The starting design was a 121-residue nanobody that sat against a bacterial EfeO-type cupredoxin-like domain-containing protein, using all three CDR loops and one face of its framework. The structures and binding effects described here all came from computational prediction, and none was measured in a laboratory.

Target: MLGSDGDGTGSGETVHLNIPANASDRLAKGRDVPQIPDRITGTVGDTLLIRNRDRSTQVVAGYPISPGQTLRIPLNRAGNYETTCTAHADDSIEMVISE

Starting nanobody: QVQLQESGGGLVQAGGSLRLSCAASGRTFSTFAMGWFRQAPGTEREFVAAINWVIDSTYYADSVKGRFTISIDKAKNTVYLQMNSLKPEDTAVYYCAADLLDKSGNLRLYWGQGTQVTVSS

The predicted pose of the binder on its target:
Amino acid sequence: MLGSDGDGTGSGETVHLNIPANASDRLAKGRDVPQIPDRITGTVGDTLLIRNRDRSTQVVAGYPISPGQTLRIPLNRAGNYETTCTAHADDSIEMVISE
Amino acid sequence: QVQLQESGGGLVQAGGSLRLSCAASGRTFSTFAMGWFRQAPGTEREFVAAINWVIDSTYYADSVKGRFTISIDKAKNTVYLQMNSLKPEDTAVYYCAADLLDKSGNLRLYWGQGTQVTVSS
Repeated sequence: MLGSDGDGTGSGETVHLNIPANASDRLAKGRDVPQIPDRITGTVGDTLLIRNRDRSTQVVAGYPISPGQTLRIPLNRAGNYETTCTAHADDSIEMVISE
Repeated sequence: QVQLQESGGGLVQAGGSLRLSCAASGRTFSTFAMGWFRQAPGTEREFVAAINWVIDSTYYADSVKGRFTISIDKAKNTVYLQMNSLKPEDTAVYYCAADLLDKSGNLRLYWGQGTQVTVSS
């Protein structure tokens, strides 16, 4: 029913990065955003789905995600990735993509 | 090792302009993205602007949109921030950030040491 609407994309699974509505408010106060992990994992063939429910644009790996926007990034290459993430208090996120 | 060198900071009157530079140098790498963050005393570091090397897209924080322009020289692995119509609230240490692919293909995040920008009224 409702749970099947977003399945079946690509050959792999969907890895979620959900930025909550209060993210920028918490970050302005120097607080972590607990719904967003410091490290995400995936495998080649997965899709990273970034959903920004916050009122401010967030930037991940140089990609801007506007309020309410969903961005889909195919994970095509294994590796250890450390990149900018404005939704984290230290402005970074680690992604580990295995083969 | 990879190093990021910022330059171009200084003191300027409100309404004035400054141009910041950040050059990435060191061992073999490919640039994925570069950008600017800033931190004023007593505040959290905040995003200013970024450019993605792969798709040539730019993005600006709302507070600087229309006044600041980010640009690149890919041959020199250098990002620039042209700051026009400066306001006292733009006073901060400006940090360069770079997402660089190392020789093993891993993406690594590097930060510069910062350059002071002071806008007097």

Residues are numbered sequentially along each chain, with no antibody numbering scheme. In CDR3, Leu107 and Leu109 made backbone hydrogen bonds with Glu82 on a target strand, while Asp99 hydrogen-bonded to that strand's Thr83 and Thr84. Phe32 in CDR1 and Ile55 in CDR2 leaned on target Tyr63. From the framework, Arg45 formed a salt bridge with target Asp91, Phe37 and Trp111 rested against the same aspartate, and Phe47 covered target Val59 and Thr86.

With the CDR2 mutation N52L, predicted binding to the target dropped. Asn52 had only grazed target Ala61, Gly62 and Tyr63, yet the leucine mutant could not be placed reliably on the target. Such light contacts did not explain the loss. The starting sequence remained the working design, the base for each new mutant.

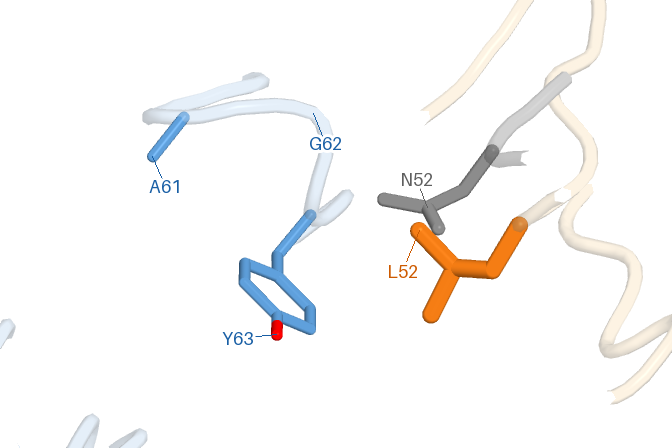
N52L beside target Ala61, Gly62 and Tyr63, with the old side chain in gray, the new one in orange and target residues in blue. In every panel, a dashed line is a polar contact in that particular model; the description keeps to bonds found in a majority of the models.

The F32Y substitution in CDR1 was about neutral for predicted affinity. Phenylalanine had rested on target Ala61 and Tyr63, whereas tyrosine, with its added hydroxyl, hydrogen-bonded to the Ala61 backbone. Trading packing for a polar contact apparently came out even, and Phe32 stayed.

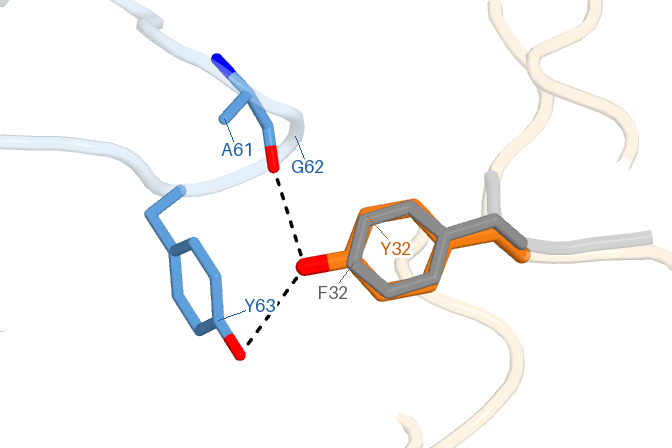
F32Y with target Ala61, Gly62 and Tyr63.

The computed outcome of A33M, one position along, was a loss of binding. Ala33 had sat just within reach of target Ala61 and Gly62, and the methionine mutant had no dependable binding arrangement. There may have been too little room for a long side chain, and the mutation was dropped.

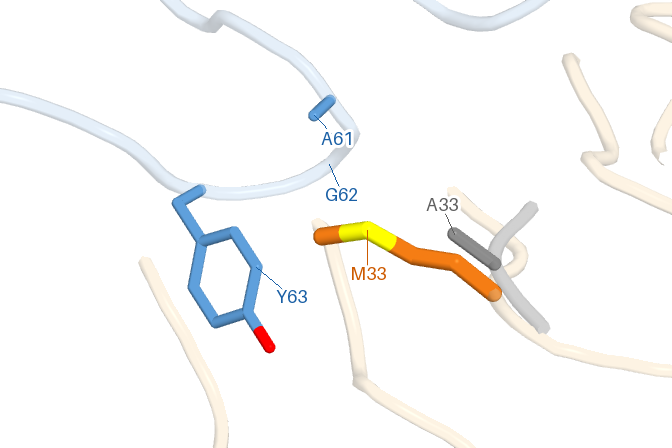
A33M near target Ala61, Gly62 and Tyr63.

The mutant combining Y59H and D99G, modelled with the target, seemed a weaker binder. Tyr59 in CDR2 had hydrogen-bonded to target Thr57 and lain across Val59 and Pro64, while the binder's Asp99 had engaged target Thr83 and Thr84. Histidine offers a smaller ring and glycine no side chain, and no convincing complex emerged. Either change could have been responsible, and neither was kept.

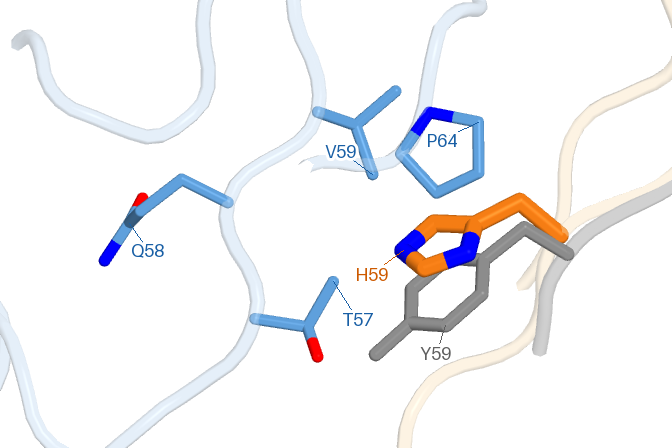
Y59H laid onto the earlier design's pose, with target Thr57, Gln58, Val59 and Pro64.

The sequence containing L101Y was predicted to bind far more tightly. Leu101 in CDR3 had made no consistent contact, but the larger tyrosine reached Met1 at the start of the target chain. The backbone of the binder's Gly105 also gained a hydrogen bond to target Arg77, although Asp99 lost its bonds to target Thr84. The benefit may have come from a shift in the loop as well as from the ring itself. This mutant became the working design.

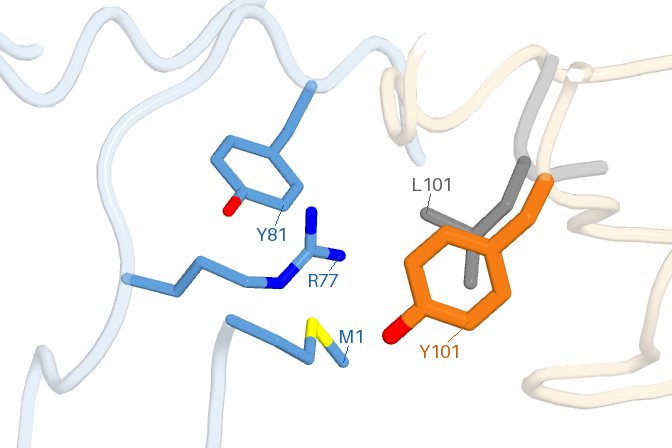
L101Y with target Met1, Arg77 and Tyr81.

Given G105R in CDR3, predicted binding fell sharply. Gly105 had bonded to target Arg77 through its backbone, and the arginine mutant found no reliable position. A positive charge beside Arg77 may have been repelled, or the loop may have needed glycine's flexibility. Gly105 was retained.

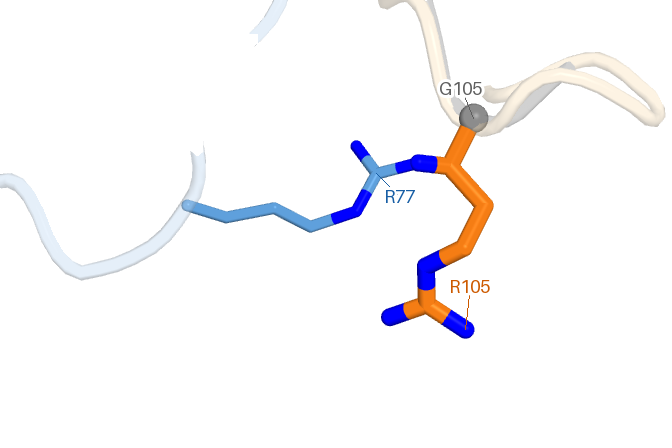
G105R beside target Arg77.

The paired substitutions Y59G and R108K greatly enhanced predicted affinity. Tyr59 had been resting on target Pro64, while glycine only skimmed that residue and Thr57. At CDR3 position 108, arginine and lysine alike hardly reached target Glu82. Elsewhere, the binder's Ala33 settled onto target Gly62, framework Asp62 hydrogen-bonded to target Ser56, and Asp99 regained its bond to the target's Thr84 backbone. In exchange, Gly105 let go of target Arg77 and Leu109 of target Thr83. Removing the bulky ring may have let the nanobody seat differently, though this mutant could not separate the two mutations. Both entered the working design.

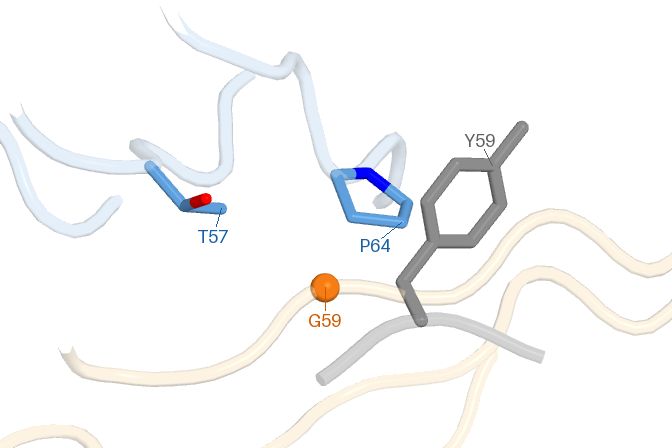
Y59G with target Thr57 and Pro64.

The modelled outcome of N52V with D99P was a large loss of binding. By now Asn52 hydrogen-bonded to the backbone of target Gly62 and lay against Tyr63, while Asp99 bonded to both the side chain and backbone of target Thr84. Neither new side chain can form hydrogen bonds, and proline also restricts the backbone. No trustworthy complex was found, and the pair was discarded with their separate effects unknown.

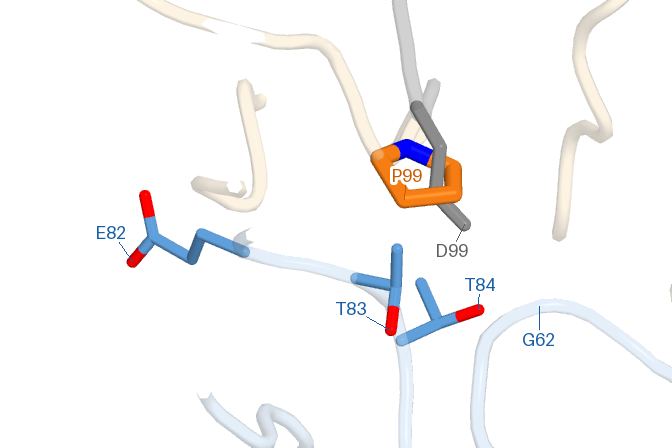
D99P laid onto the earlier design's pose, with target Gly62, Glu82, Thr83 and Thr84.

The D99Y mutant, modelled in complex, appeared to be a much weaker binder. A bulky ring replaced the compact carboxylate that had fitted against target Thr83 and Thr84, and the nanobody's placement became uncertain. The site probably suited a small hydrogen-bond acceptor, and Asp99 stayed.

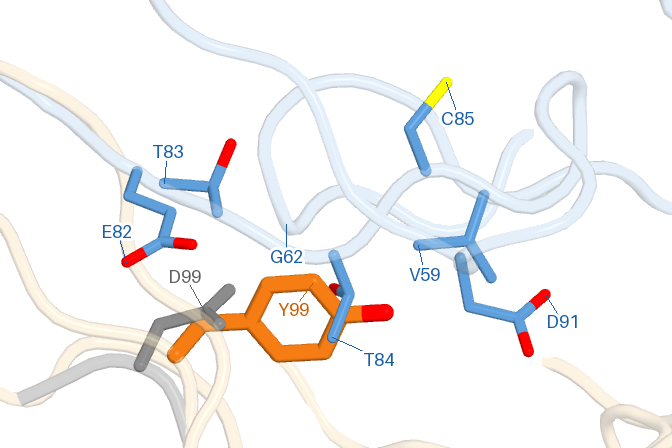
D99Y laid onto the earlier design's pose, among target residues including Glu82, Thr83, Thr84 and Asp91.

The sequence carrying G59T was predicted to bind far more loosely. Threonine pressed against target Thr57, Val59 and Pro64, where glycine had made little contact, and the binder's Asp99 and Leu109 picked up contacts with target Thr83. However, Ala33 came off target Gly62, Asn52 came off target Tyr63, and the binder's Asp62 lost its bond to target Ser56. Much of the rearrangement seen with Y59G and R108K was thus reversed, suggesting that a side chain at position 59 propped neighbouring surfaces apart. Glycine was kept.

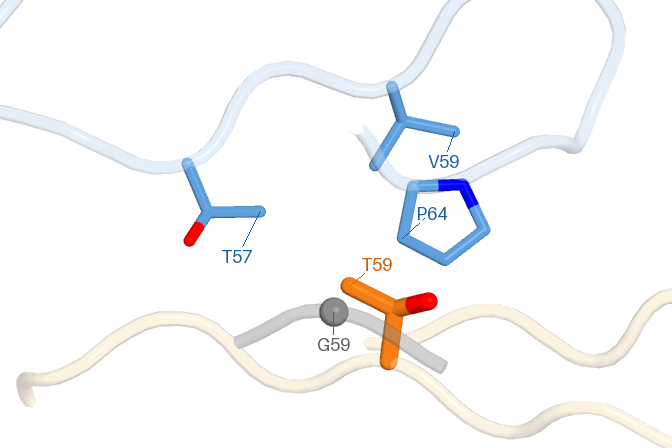
G59T with target Thr57, Val59 and Pro64.

With F32M, predicted binding stayed roughly level. Methionine lay against target Gly62 and Tyr63 just as phenylalanine had, so a flexible hydrophobic chain seemed able to stand in for the ring. The working design did not change.

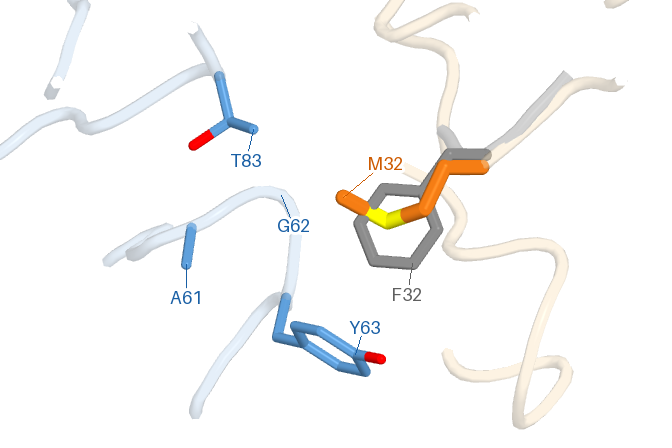
F32M with target Ala61, Gly62, Tyr63 and Thr83.

The N106H substitution in CDR3 left computed affinity about the same. Asparagine had touched target Asn80 and hydrogen-bonded to its backbone. Histidine, which can also donate and accept hydrogen bonds, preserved both interactions and added contact with target Gly79, to no clear benefit. Asn106 remained.

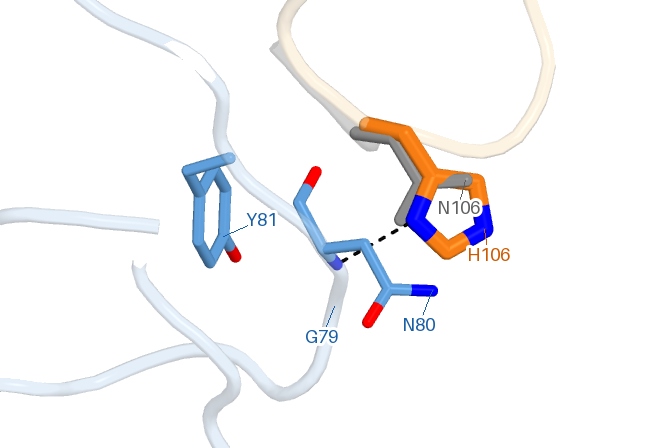
N106H beside target Gly79, Asn80 and Tyr81.

The predicted result of N52F was a steep loss of binding. Phenylalanine could not supply the amide with which asparagine presumably bonded to the target's Gly62 backbone, and its ring may have crowded target Tyr63. The mutant had no well-defined place on the target and was set aside.

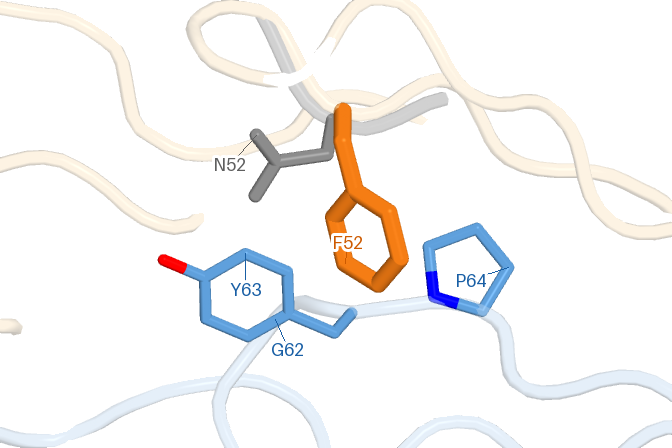
N52F laid onto the earlier design's pose, with target Gly62, Tyr63 and Pro64.

The L107Y mutant, once modelled, looked a far weaker binder. Leu107 had nestled against target Tyr81 and Thr83 while pairing its backbone with Asn80 and Glu82 on that strand. Tyrosine kept the packing and even reached target Leu2, but the backbone bond to Asn80 disappeared, as did the packing of the binder's Asn106 against it. The larger ring probably pried this end of CDR3 off the strand. Leucine was retained.

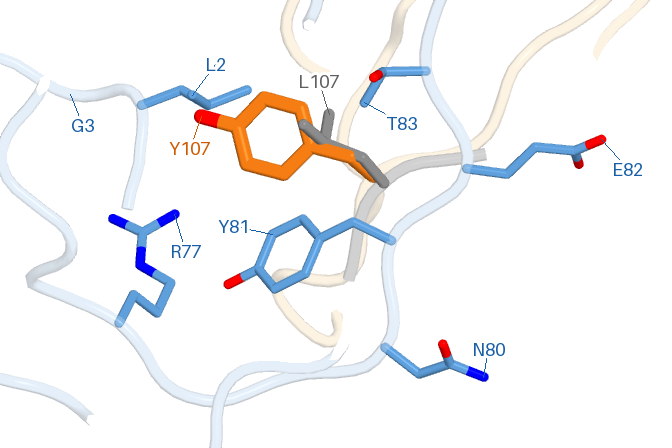
L107Y among target residues including Leu2, Asn80, Tyr81, Glu82 and Thr83.

The sequence containing I55T was predicted to bind more tightly. Isoleucine had leaned on target Tyr63, whereas the smaller, more polar threonine only brushed it. The contacts did not account for the gain, though threonine may be more comfortable at a partly exposed position. The mutation joined the working design.

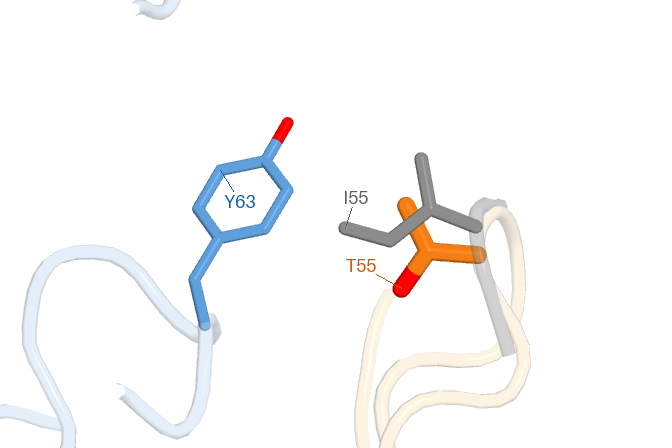
I55T beside target Tyr63.

Given N52R and L107A together, modelled binding dropped. Arginine hydrogen-bonded to target Tyr63 and lay along it and Pro64, but gave up asparagine's bond to the target's Gly62 backbone. Alanine preserved the backbone pairing and the contact with target Tyr81, but fell short of Thr83. The binder's Phe32 moved from target Gly62 and Tyr63 to Thr83, while its Phe47 and Tyr101 gained contacts with target Thr57 and Tyr81, respectively. The loss could not be assigned to either mutation, and both were left behind.

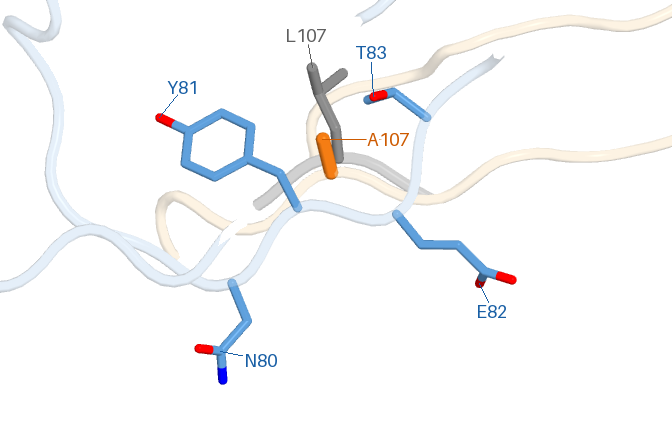
L107A with target Asn80, Tyr81, Glu82 and Thr83.

The L109N substitution was essentially neutral for predicted affinity. Like leucine, asparagine rested on target Glu82 and paired with its backbone, but it exchanged contact with target Ser92 for a hydrogen bond to Thr84. The backbone may have mattered more here than the side chain. Leu109 stayed.

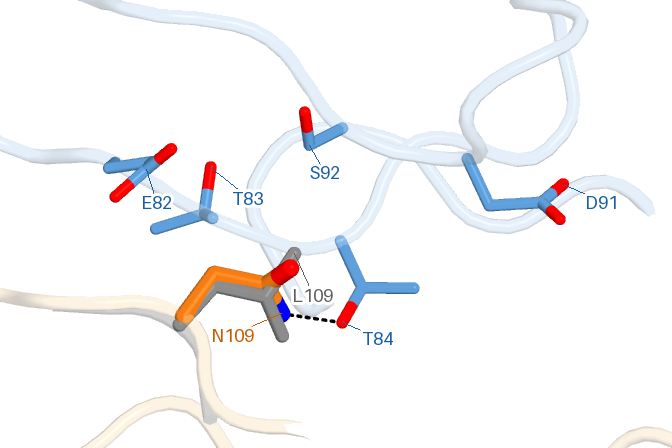
L109N with target Glu82, Thr83, Thr84, Asp91 and Ser92.

The computed outcome of N52D was a large loss of binding. Aspartate made no bond to the target's Gly62 backbone and scarcely met Tyr63, and the binder's Phe32 also slipped off target Gly62. Aspartate is nearly the same shape as asparagine, but it is charged and cannot donate a hydrogen bond to a backbone carbonyl. That pointed to the amide as the useful feature, and Asn52 was kept.

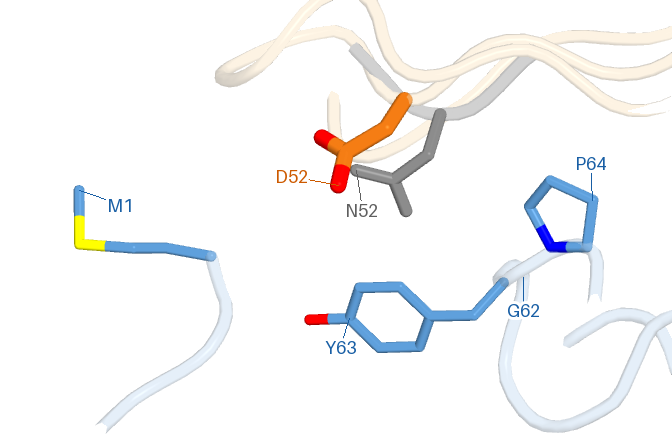
N52D with target Met1, Gly62, Tyr63 and Pro64.

The best design overall carried I55T, Y59G, L101Y and R108K. It had a confidently modelled interface and was predicted to bind far better than the starting nanobody.

Final nanobody: QVQLQESGGGLVQAGGSLRLSCAASGRTFSTFAMGWFRQAPGTEREFVAAINWVTDSTGYADSVKGRFTISIDKAKNTVYLQMNSLKPEDTAVYYCAADLYDKSGNLKLYWGQGTQVTVSS

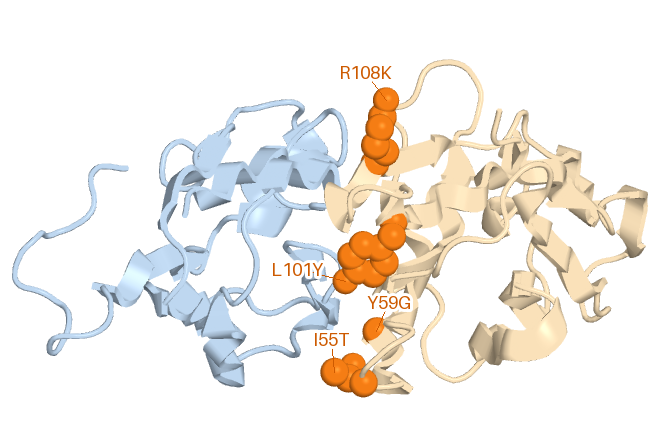
The whole final complex, with the target in pale blue, the binder in pale orange and the side chains that differ from the start as orange spheres.

Against this target, the predictions favored a CDR3 lying along the strand from Asn80 to Thr84. Binder positions 107 and 109 supplied the backbone pairing, with leucine preferred to tyrosine at 107. Asp99 provided compact hydrogen bonding to target Thr84, and Gly105, whose bond to target Arg77 was present again in the final complex, was strongly preferred to arginine. Tyrosine was favored at 101, although its contact with target Met1 did not persist. Positions 106 and 109 accepted alternatives that preserved their bonds to the target backbone.

Around target Gly62 and Tyr63, the models favored asparagine's amide at binder position 52, a small alanine at 33, an aromatic or methionine side chain at 32, and threonine over isoleucine at 55. Glycine did best at 59, where it came with a hydrogen bond from the binder's Asp62 to target Ser56. Framework Phe37, Arg45, Phe47 and Trp111 covered the patch around target Thr86 and Asp91, but were never varied. The changes to avoid, by these predictions, were replacing Asn52 or Asp99 and adding bulk at 33, 59, 105 or 107, even when the larger side chain made new contacts of its own.